# Antibody Fv designs against an AAA-ATPase-like domain-containing protein from Weeksellaceae

Target sequence (residues unprefixed): MKNFKLIDFLETKPETSAYYYTDKGFLKYDKFTRSFYDENNSSPKVKYWFDEIKTFEDSSKVLIKYLCKKHHPHTTVIVTSTNSELLEGTKSTGKVLEFLKD

Starting Fv (heavy chain H: and light chain L:, each numbered sequentially): VH: EVQLVQSGAEVKKPGSSVKVSCKASGYTLTDFMSHWVRQAPGQSLEWIGYIVPVDGDTDYNQKFKNRATLTVDNPTNTAYMELSSLRSEDTAFYYCVNHKPEEFYWGQGTLVTVSS VL: DIQLTQSPSTLSASVGDRVTITCRASESLDDEGKNMLTWFQQKPGKAPKLLMYANYKLQSGVPSRFSGSGSGTEFTLTISSLQPDDFATYYCQQFLSPPYSFGQGTKVEVK

Co-folded model of the target and the binder:
């Protein structure tokens, strides 16, 4: 179900400390020492690591969770290629049907 | 036994270079990130830079970027710091510090004295 | 660059005293719930010795009278009952981002 992108470790290192699949196995990356470690706390020379490709749904869930936690009734986030705006509704009519045509 | 042993004290003239060695025993250098830190007499510590021995990744404090060179020799389990264009204000104790998650090992320090 | 300021610069104390040292950072040291600040002890003529790692995790062999607290930009090192071996200079260091800066130090000396 999950998709992965192969990344050259010398070109790009992970931004987050976590476990990743690598050419040397499933290893823990520590971003502060900028190295991968095996279960013996030894650091093998990793050439490639795999990063999970984040879907639109994965990214959207982070924002949805934020909206749910903030107790903002009628809040909306609008995201463009250059900005993000958190909006809070102050008034609503509900459905307005009187102008519809048959 | 885990040990990190640095080369001996040096007296240098302004404008020259110094190369301090830091030999690890009891563990493999490539398992660590190697930092270099200095402390002028009576003053606080100052970070010089790091090298990751397993892949050669480096970064330097901007203050030293054009004068400091960090290297490793993995077969001899030894890290090196070279500082060029020495000035009197470079007089300090120089420490190597080998770091991996939750483990820190400090060398004993190397006094470098720069005087005319 | 992240600047660390310790207070006090010098502290006179007696054996048995509760000692508190503060380290203030110019920006938050929080990284996903970890406070990327470490504390070191240094005695004259010796290399610094790590006391505690991020989130106040004591290094092996460090007495339990040492503890840490704080978050964000303000951190404290506490010695609950000062012992003769604790007269030394204490430094904080941040490991959030290069350059990995140190505080200017706090000297704890006999009263």
């Amino acid at each position: 179900m999950k998709n992965f992108k192969l990344i050259d470790f010398l070109e790009t290192k992970p931004e987050t400390s976590a476990y990743y699949y690598t050419d040397k196995g499933f290893l823990k990356y520590d971003k502060f020492t900028r190295s991968f470690y095996d279960e013996n706390n030894s650091s093998p020379k990793v050439k490639y690591w795999f990063d999970e490709i984040k879907t639109f749904e994965d990214s959207s869930k982070v924002l949805i969770k934020y909206l749910c936690k903030k107790h903002h009734p009628h809040t909306t986030v609008i995201v463009t290629s250059t900005n993000s705006e958190l909006l809070e509704g102050t008034k609503s009519t509900g459905k307005v049907l009187e102008f519809l045509k048959d | 036994e885990v040990q990190l042993v640095q080369s001996g004290a040096e007296v240098k003239k302004p404008g020259s270079s110094v190369k301090v060695s830091c030999k690890a025993s009891g563990y493999t250098l490539t398992d660590f990130m190697s930092h270099w830190v200095r402390q002028a007499p009576g003053q606080s510590l100052e970070w010089i830079g790091y090298i990751v021995p397993v892949d050669g990744d480096t970064d330097y404090n901007q203050k030293f970027k054009n004068r400091a060179t960090l290297t490793v020799d993995n077969p001899t389990n030894t890290a090196y710091m070279e500082l060029s264009s020495l000035r009197s204000e470079d007089t300090a104790f120089y420490y190597c510090v080998n770091h991996k998650p939750e483990e820190f090992y400090w060398g004993q320090g190397t006094l470098v004295t720069v005087s005319s | 660059d992240i600047q660390l300021t310790q207070s006090p610069s010098t502290l006179s104390a007696s054996v048995g005293d509760r000692v508190t040292i503060t380290c203030r950072a110019s920006e938050s040291l929080d990284d996903e719930g970890k406070n990327m600040l470490t504390w070191f002890q240094q005695k004259p003529g010796k290399a610094p010795k790590l006391l505690m790692y991020a989130n106040y995790k004591l290094q092996s062999g460090v007495p339990s009278r040492f503890s840490g607290s704080g978050s964000g930009t303000e951190f404290t090192l506490t010695i609950s009952s000062l012992q003769p071996d604790d007269f030394a200079t204490y430094y904080c260091q941040q490991f959030l981002s290069p350059p990995y800066s140190f505080g200017q130090g706090t000297k704890v000396e006999v009263k």

All structures and outcomes described here were predicted by computation, and none was measured.

1. Introducing H:M33Q and L:L96A into the binder greatly decreased its predicted affinity for the target. In CDR-H1, H:M33 had rested against target T33 and R34, while L:L96 in CDR-L3 had only grazed F32. The variant could not be placed reliably on the target. Trading methionine for a polar amide may have spoiled the packing, but the two replacements were not separated. The starting design remained the baseline.

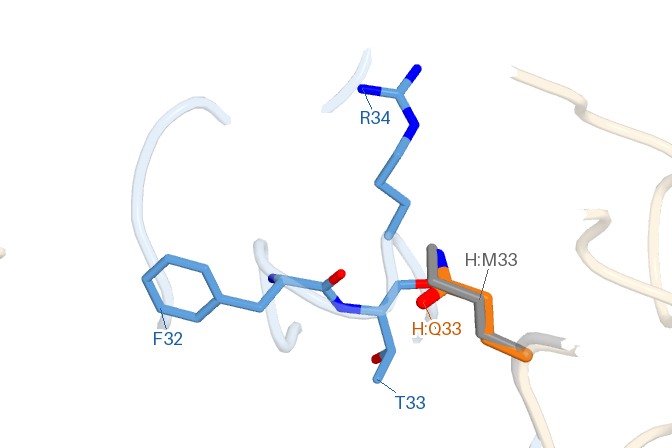
H:M33Q with target F32, T33 and R34; in close-ups the old side chain is gray, the new one orange and the target's residues blue. Only one of the repeated predictions is pictured each time, with dashes for its possible hydrogen bonds; the discussion ignores those that don't recur across predictions.

2. H:D57E with L:M36P yielded a binder predicted to grip the target more firmly than the baseline. In CDR-H2, H:E57 kept the aspartate's salt bridges to K13 and R34 and added packing against R34, plausibly through its extra methylene. In CDR-L1, L:P36 lay against F32 as the methionine had. Either could have supplied the gain, and both entered the baseline.

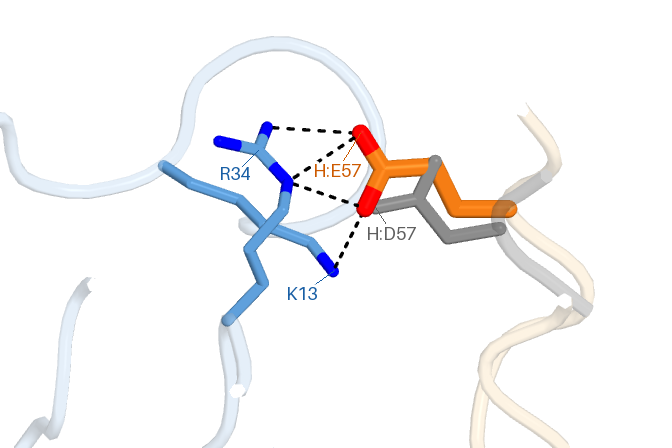
H:D57E with target K13 and R34.

3. The H:E57Y variant's predicted binding fell far below the baseline's, and no dependable pose emerged. Tyrosine removed the carboxylate that had paired with K13 and R34 and put a bulky, neutral ring in its place. This basic patch apparently favored an acidic partner, and H:E57 stayed.

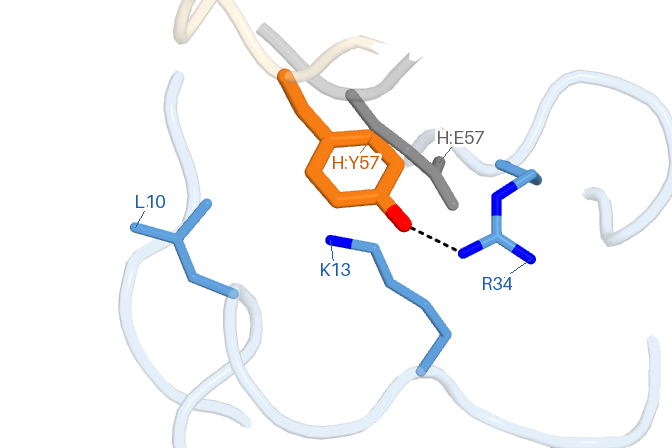
H:E57Y with target L10, K13 and R34.

4. With H:D31N and H:E57D, the modelled grip was looser than before. In CDR-H1, H:N31 preserved the aspartate's contact with S42 and its hydrogen bond to the S43 backbone. H:D57 kept the salt bridges but gave up packing against R34. That fitted a preference for glutamate's longer reach, although losing the charge at H:31 might also have mattered. Neither replacement was kept.

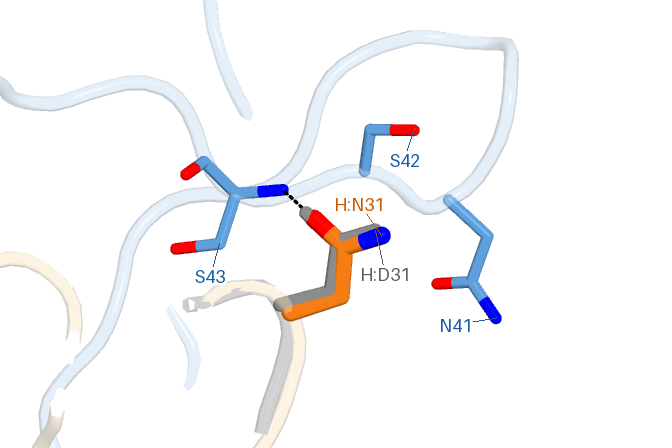
H:D31N with target N41, S42 and S43.

5. Introducing L:D31S decreased the predicted affinity. This CDR-L1 aspartate had formed a salt bridge with target K31 and nestled against K31 and F32. With serine, the binder shifted and the residue met Y19 and F26 instead. The charge pair probably helped hold the light chain in position, and L:D31 was retained.

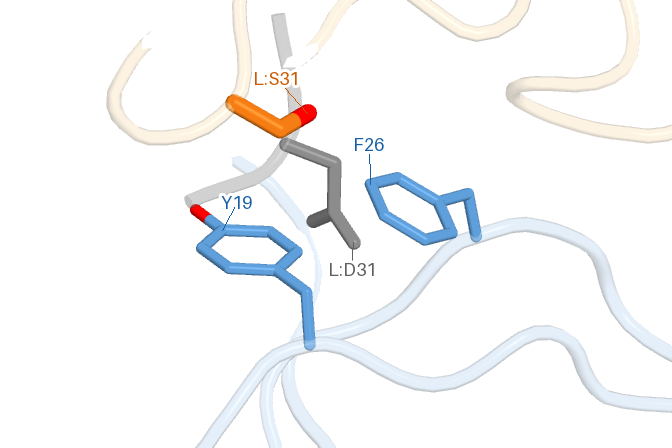
L:D31S with target Y19 and F26, the old binder laid onto the new pose.

6. H:T30V with H:E103K yielded a binder expected to grip about as firmly as the baseline. Threonine and valine at H:30 both merely brushed S43. In CDR-H3, H:E103 had only a faint contact with N41 by this stage, and lysine made no lasting one. Both positions seemed peripheral enough to tolerate even these changes in polarity and charge. The baseline was unchanged.

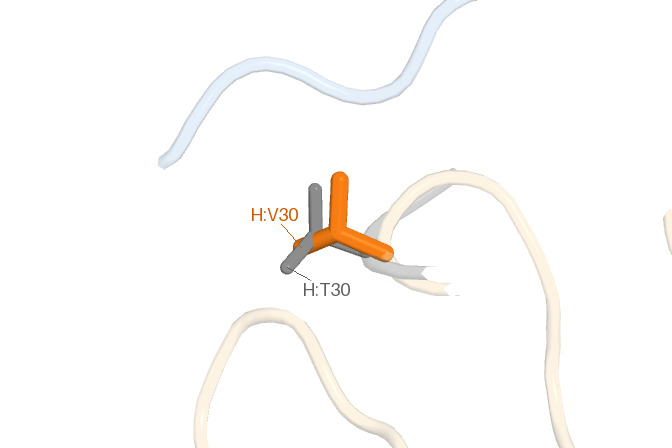
H:T30V, with no target residue close enough to be drawn.

7. The H:D55H variant's computed binding underperformed the baseline by a wide margin. In CDR-H2, H:D55 had touched L10 and formed a salt bridge with K13; with histidine, no reliable complex was found. The imidazole presumably lost the charge pairing without supplying anything in return, and it was discarded.

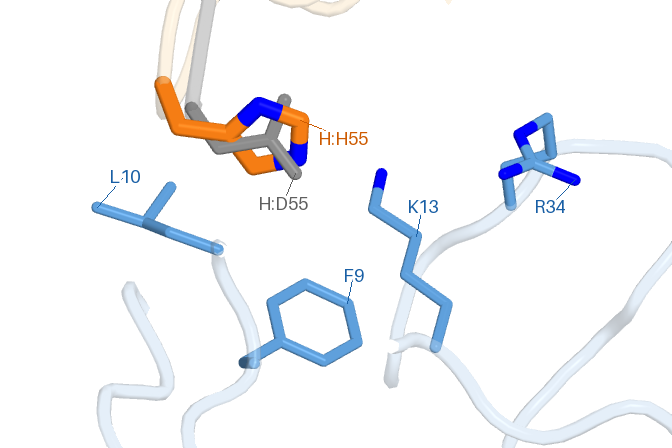
H:D55H with target F9, L10, K13 and R34, the variant laid onto the earlier design's pose.

8. With H:D55G and L:L96I, the predicted grip was much looser than before. The binder settled in a different pose, where H:G55 only skimmed Y48 and L:I96 lay against F26, hydrogen bonding to it backbone to backbone. These contacts evidently did not compensate for the original arrangement. Glycine left no side chain for L10 or K13, a plausible but unisolated cause. Both replacements were dropped.

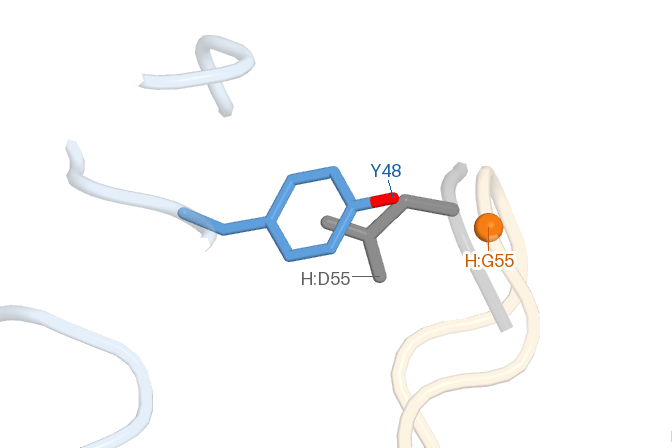
H:D55G with target Y48, the old binder laid onto the new pose.

9. Introducing H:D31I, H:Y50D, H:H99Y and H:P101Y sharply decreased the predicted affinity and left the pose uncertain. All four original residues had engaged the target: H:D31 at S42 and S43, H:Y50 through packing and a hydrogen bond with R34, H:H99 at T33, and H:P101 at D30 and Y37. The larger rings may have crowded CDR-H3, but no single replacement could be blamed, and none was kept.

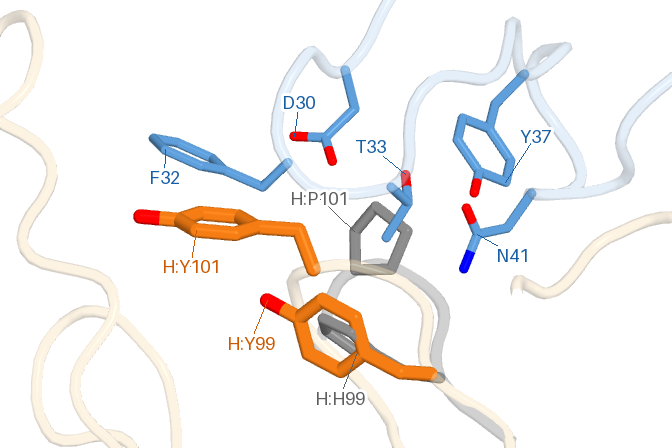
H:P101Y and H:H99Y with target D30, F32, T33, Y37 and N41, the variant laid onto the earlier design's pose.

10. H:D55Y yielded a binder predicted to hold the target more firmly than the baseline. The tyrosine packed against F9, L10 and K45 and hydrogen bonded to the backbone of P44 and V46. Its own salt bridge to K13 was gone, as was that of H:E57. A ring against nonpolar surface, with a hydroxyl able to reach the target's main chain, apparently outweighed those charge pairs. This variant became the baseline.

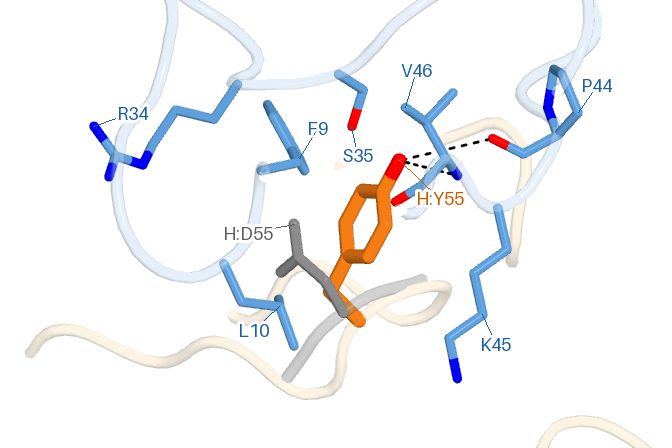
H:D55Y with target F9, L10, R34, S35, P44, K45 and V46.

11. The H:E102G variant's predicted binding roughly paralleled the baseline's. Neither glutamate nor glycine at this CDR-H3 position touched the target consistently, which probably explained why removing the side chain mattered so little. The baseline kept H:E102.

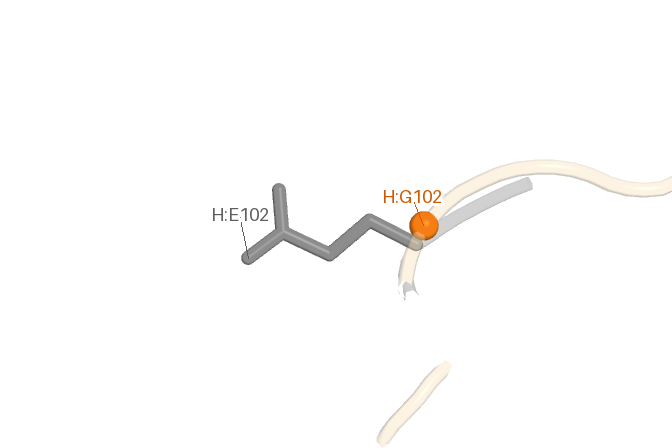
H:E102G, with no target residue close enough to be drawn.

12. The H:Y55W variant's modelled grip was far looser than before. Tryptophan still lay against F9, L10 and K45, and H:E57 regained its salt bridge to K13, but the hydrogen bonds to P44 and V46 disappeared. Aromatic bulk alone was therefore insufficient, and tyrosine's shape and hydroxyl placement appeared decisive. H:Y55 stayed.

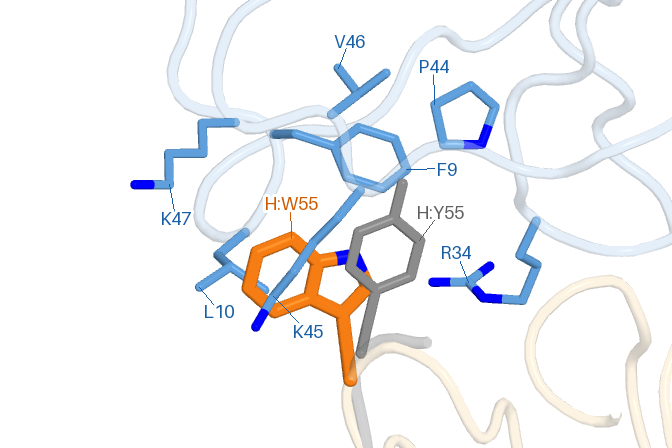
H:Y55W with target F9, L10, R34, P44, K45, V46 and K47.

13. Introducing H:V52I, H:Y55F, L:D31S and L:K34F greatly decreased the expected affinity, and no trustworthy pose remained. Phenylalanine at H:55 lacked the hydroxyl, while L:D31S, already unfavorable alone, removed the partner of K31. H:V52 had only grazed T33 and S35, and L:K34 had grazed S17. The first two losses offered the likelier explanation, though the shares were unknown. The set was discarded.

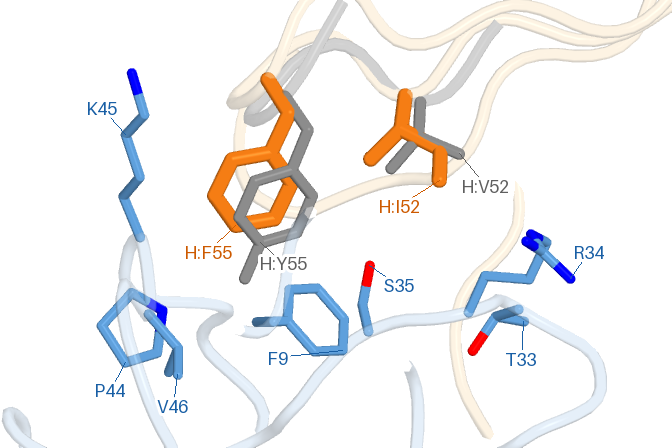
H:Y55F and H:V52I with target F9, T33, R34, S35, P44, K45 and V46, the variant laid onto the earlier design's pose.

14. H:V54I, H:P101V, L:E32I and L:L96F together yielded a binder predicted to grip much less firmly than the baseline. H:I54 added P44 to its contact with K45. However, H:V101 kept only Y37, losing proline's contact with D30 and backbone hydrogen bond to N41, and neighboring H:K100 no longer packed against N41. The light-chain replacements lost faint contacts with T16 and F32, respectively. Proline may have been holding CDR-H3 in shape, though this was not tested alone. None was carried forward.

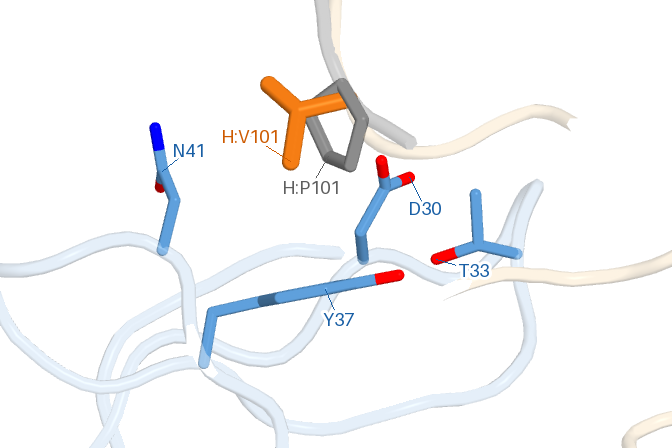
H:P101V with target D30, T33, Y37 and N41.

15. With H:L29I, H:V54L, H:E102G and L:Y100S, predicted binding outperformed the baseline. In CDR-H2, H:L54 reached S43 as well as K45, extending the packing beside H:Y55. The other three new residues made no persistent target contact; L:Y100 had only brushed F32, and H:E102G had been about neutral alone. The longer leucine was the most visible explanation, but indirect effects on loop shape could not be excluded. All four entered the baseline.

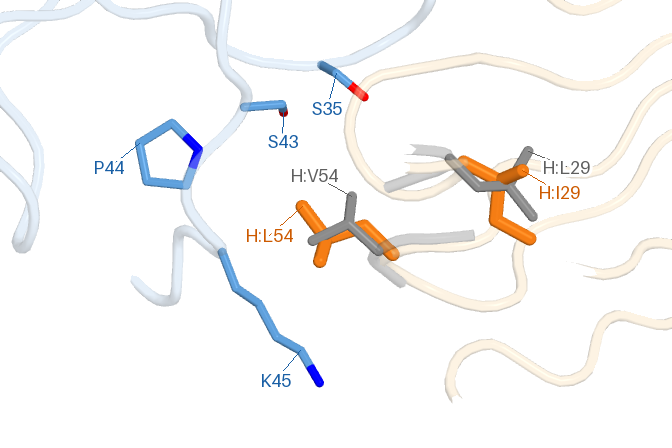
H:V54L and H:L29I with target S35, S43, P44 and K45.

16. The L:S97N variant's computed grip was not appreciably tighter or looser than before. This CDR-L3 position made no stable target contact with either small polar residue, so the exchange had little apparent to gain or lose. L:S97 was retained.

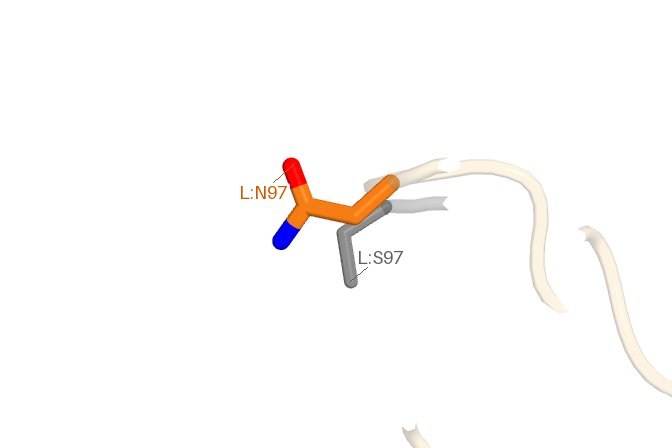
L:S97N, with no target residue close enough to be drawn.

17. Introducing H:Y55N and L:P36L greatly decreased the predicted affinity. Asparagine touched only L10, giving up F9, K45 and the backbone hydrogen bonds. L:L36 lost F32, and L:D31 no longer packed against K31 and F32. A restored salt bridge from H:E57 to K13 and a new contact between H:H99 and F32 did not compensate. Either weakened site could have caused the decline, and both replacements were dropped.

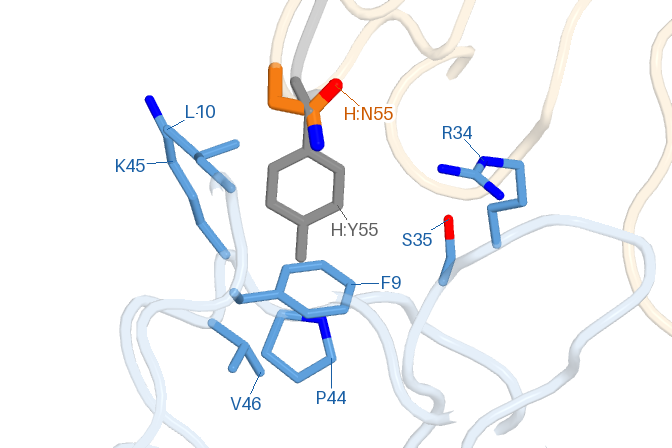
H:Y55N with target F9, L10, R34, S35, P44, K45 and V46.

The best design overall was variant 15, which had a confidently modelled interface and was predicted to bind far better than the start. It carried H:L29I, H:V54L, H:D55Y, H:D57E, H:E102G, L:M36P and L:Y100S.

Final Fv: VH: EVQLVQSGAEVKKPGSSVKVSCKASGYTITDFMSHWVRQAPGQSLEWIGYIVPLYGETDYNQKFKNRATLTVDNPTNTAYMELSSLRSEDTAFYYCVNHKPGEFYWGQGTLVTVSS VL: DIQLTQSPSTLSASVGDRVTITCRASESLDDEGKNPLTWFQQKPGKAPKLLMYANYKLQSGVPSRFSGSGSGTEFTLTISSLQPDDFATYYCQQFLSPPSSFGQGTKVEVK

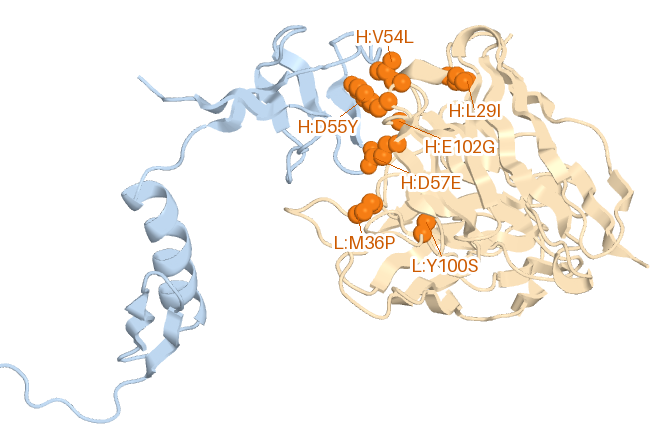
The whole final complex, with the target pale blue, the binder pale orange and side chains that differ from the start as orange spheres.

The predictions most clearly favored tyrosine at H:55, its ring against target F9, L10 and K45 and its hydroxyl within reach of the P44 and V46 backbone. They also favored acids at H:57, probably best as glutamate, facing R34, and at L:31, facing K31. Salt bridges to K13 proved expendable once H:Y55 was present.

Support for the other positions came from contacts and combined replacements. H:M33 and H:Y50 supplied packing around R34, H:H99 met T33, and H:D31 hydrogen bonded to the S43 backbone. Aliphatic H:L54 covered S43 and K45, H:K100 and H:P101 engaged Y37 and N41, and compact L:P36 sat against F32.

The predictions argued against histidine or tryptophan at H:55, against giving up the acids at H:57 and L:31, and, less directly, against replacing H:M33 or H:P101. The replacements tried at H:30, H:102, H:103 and L:97 made little difference. The final design left L:K34 near the like-charged target K28, a possible repulsion that no variant tested in isolation.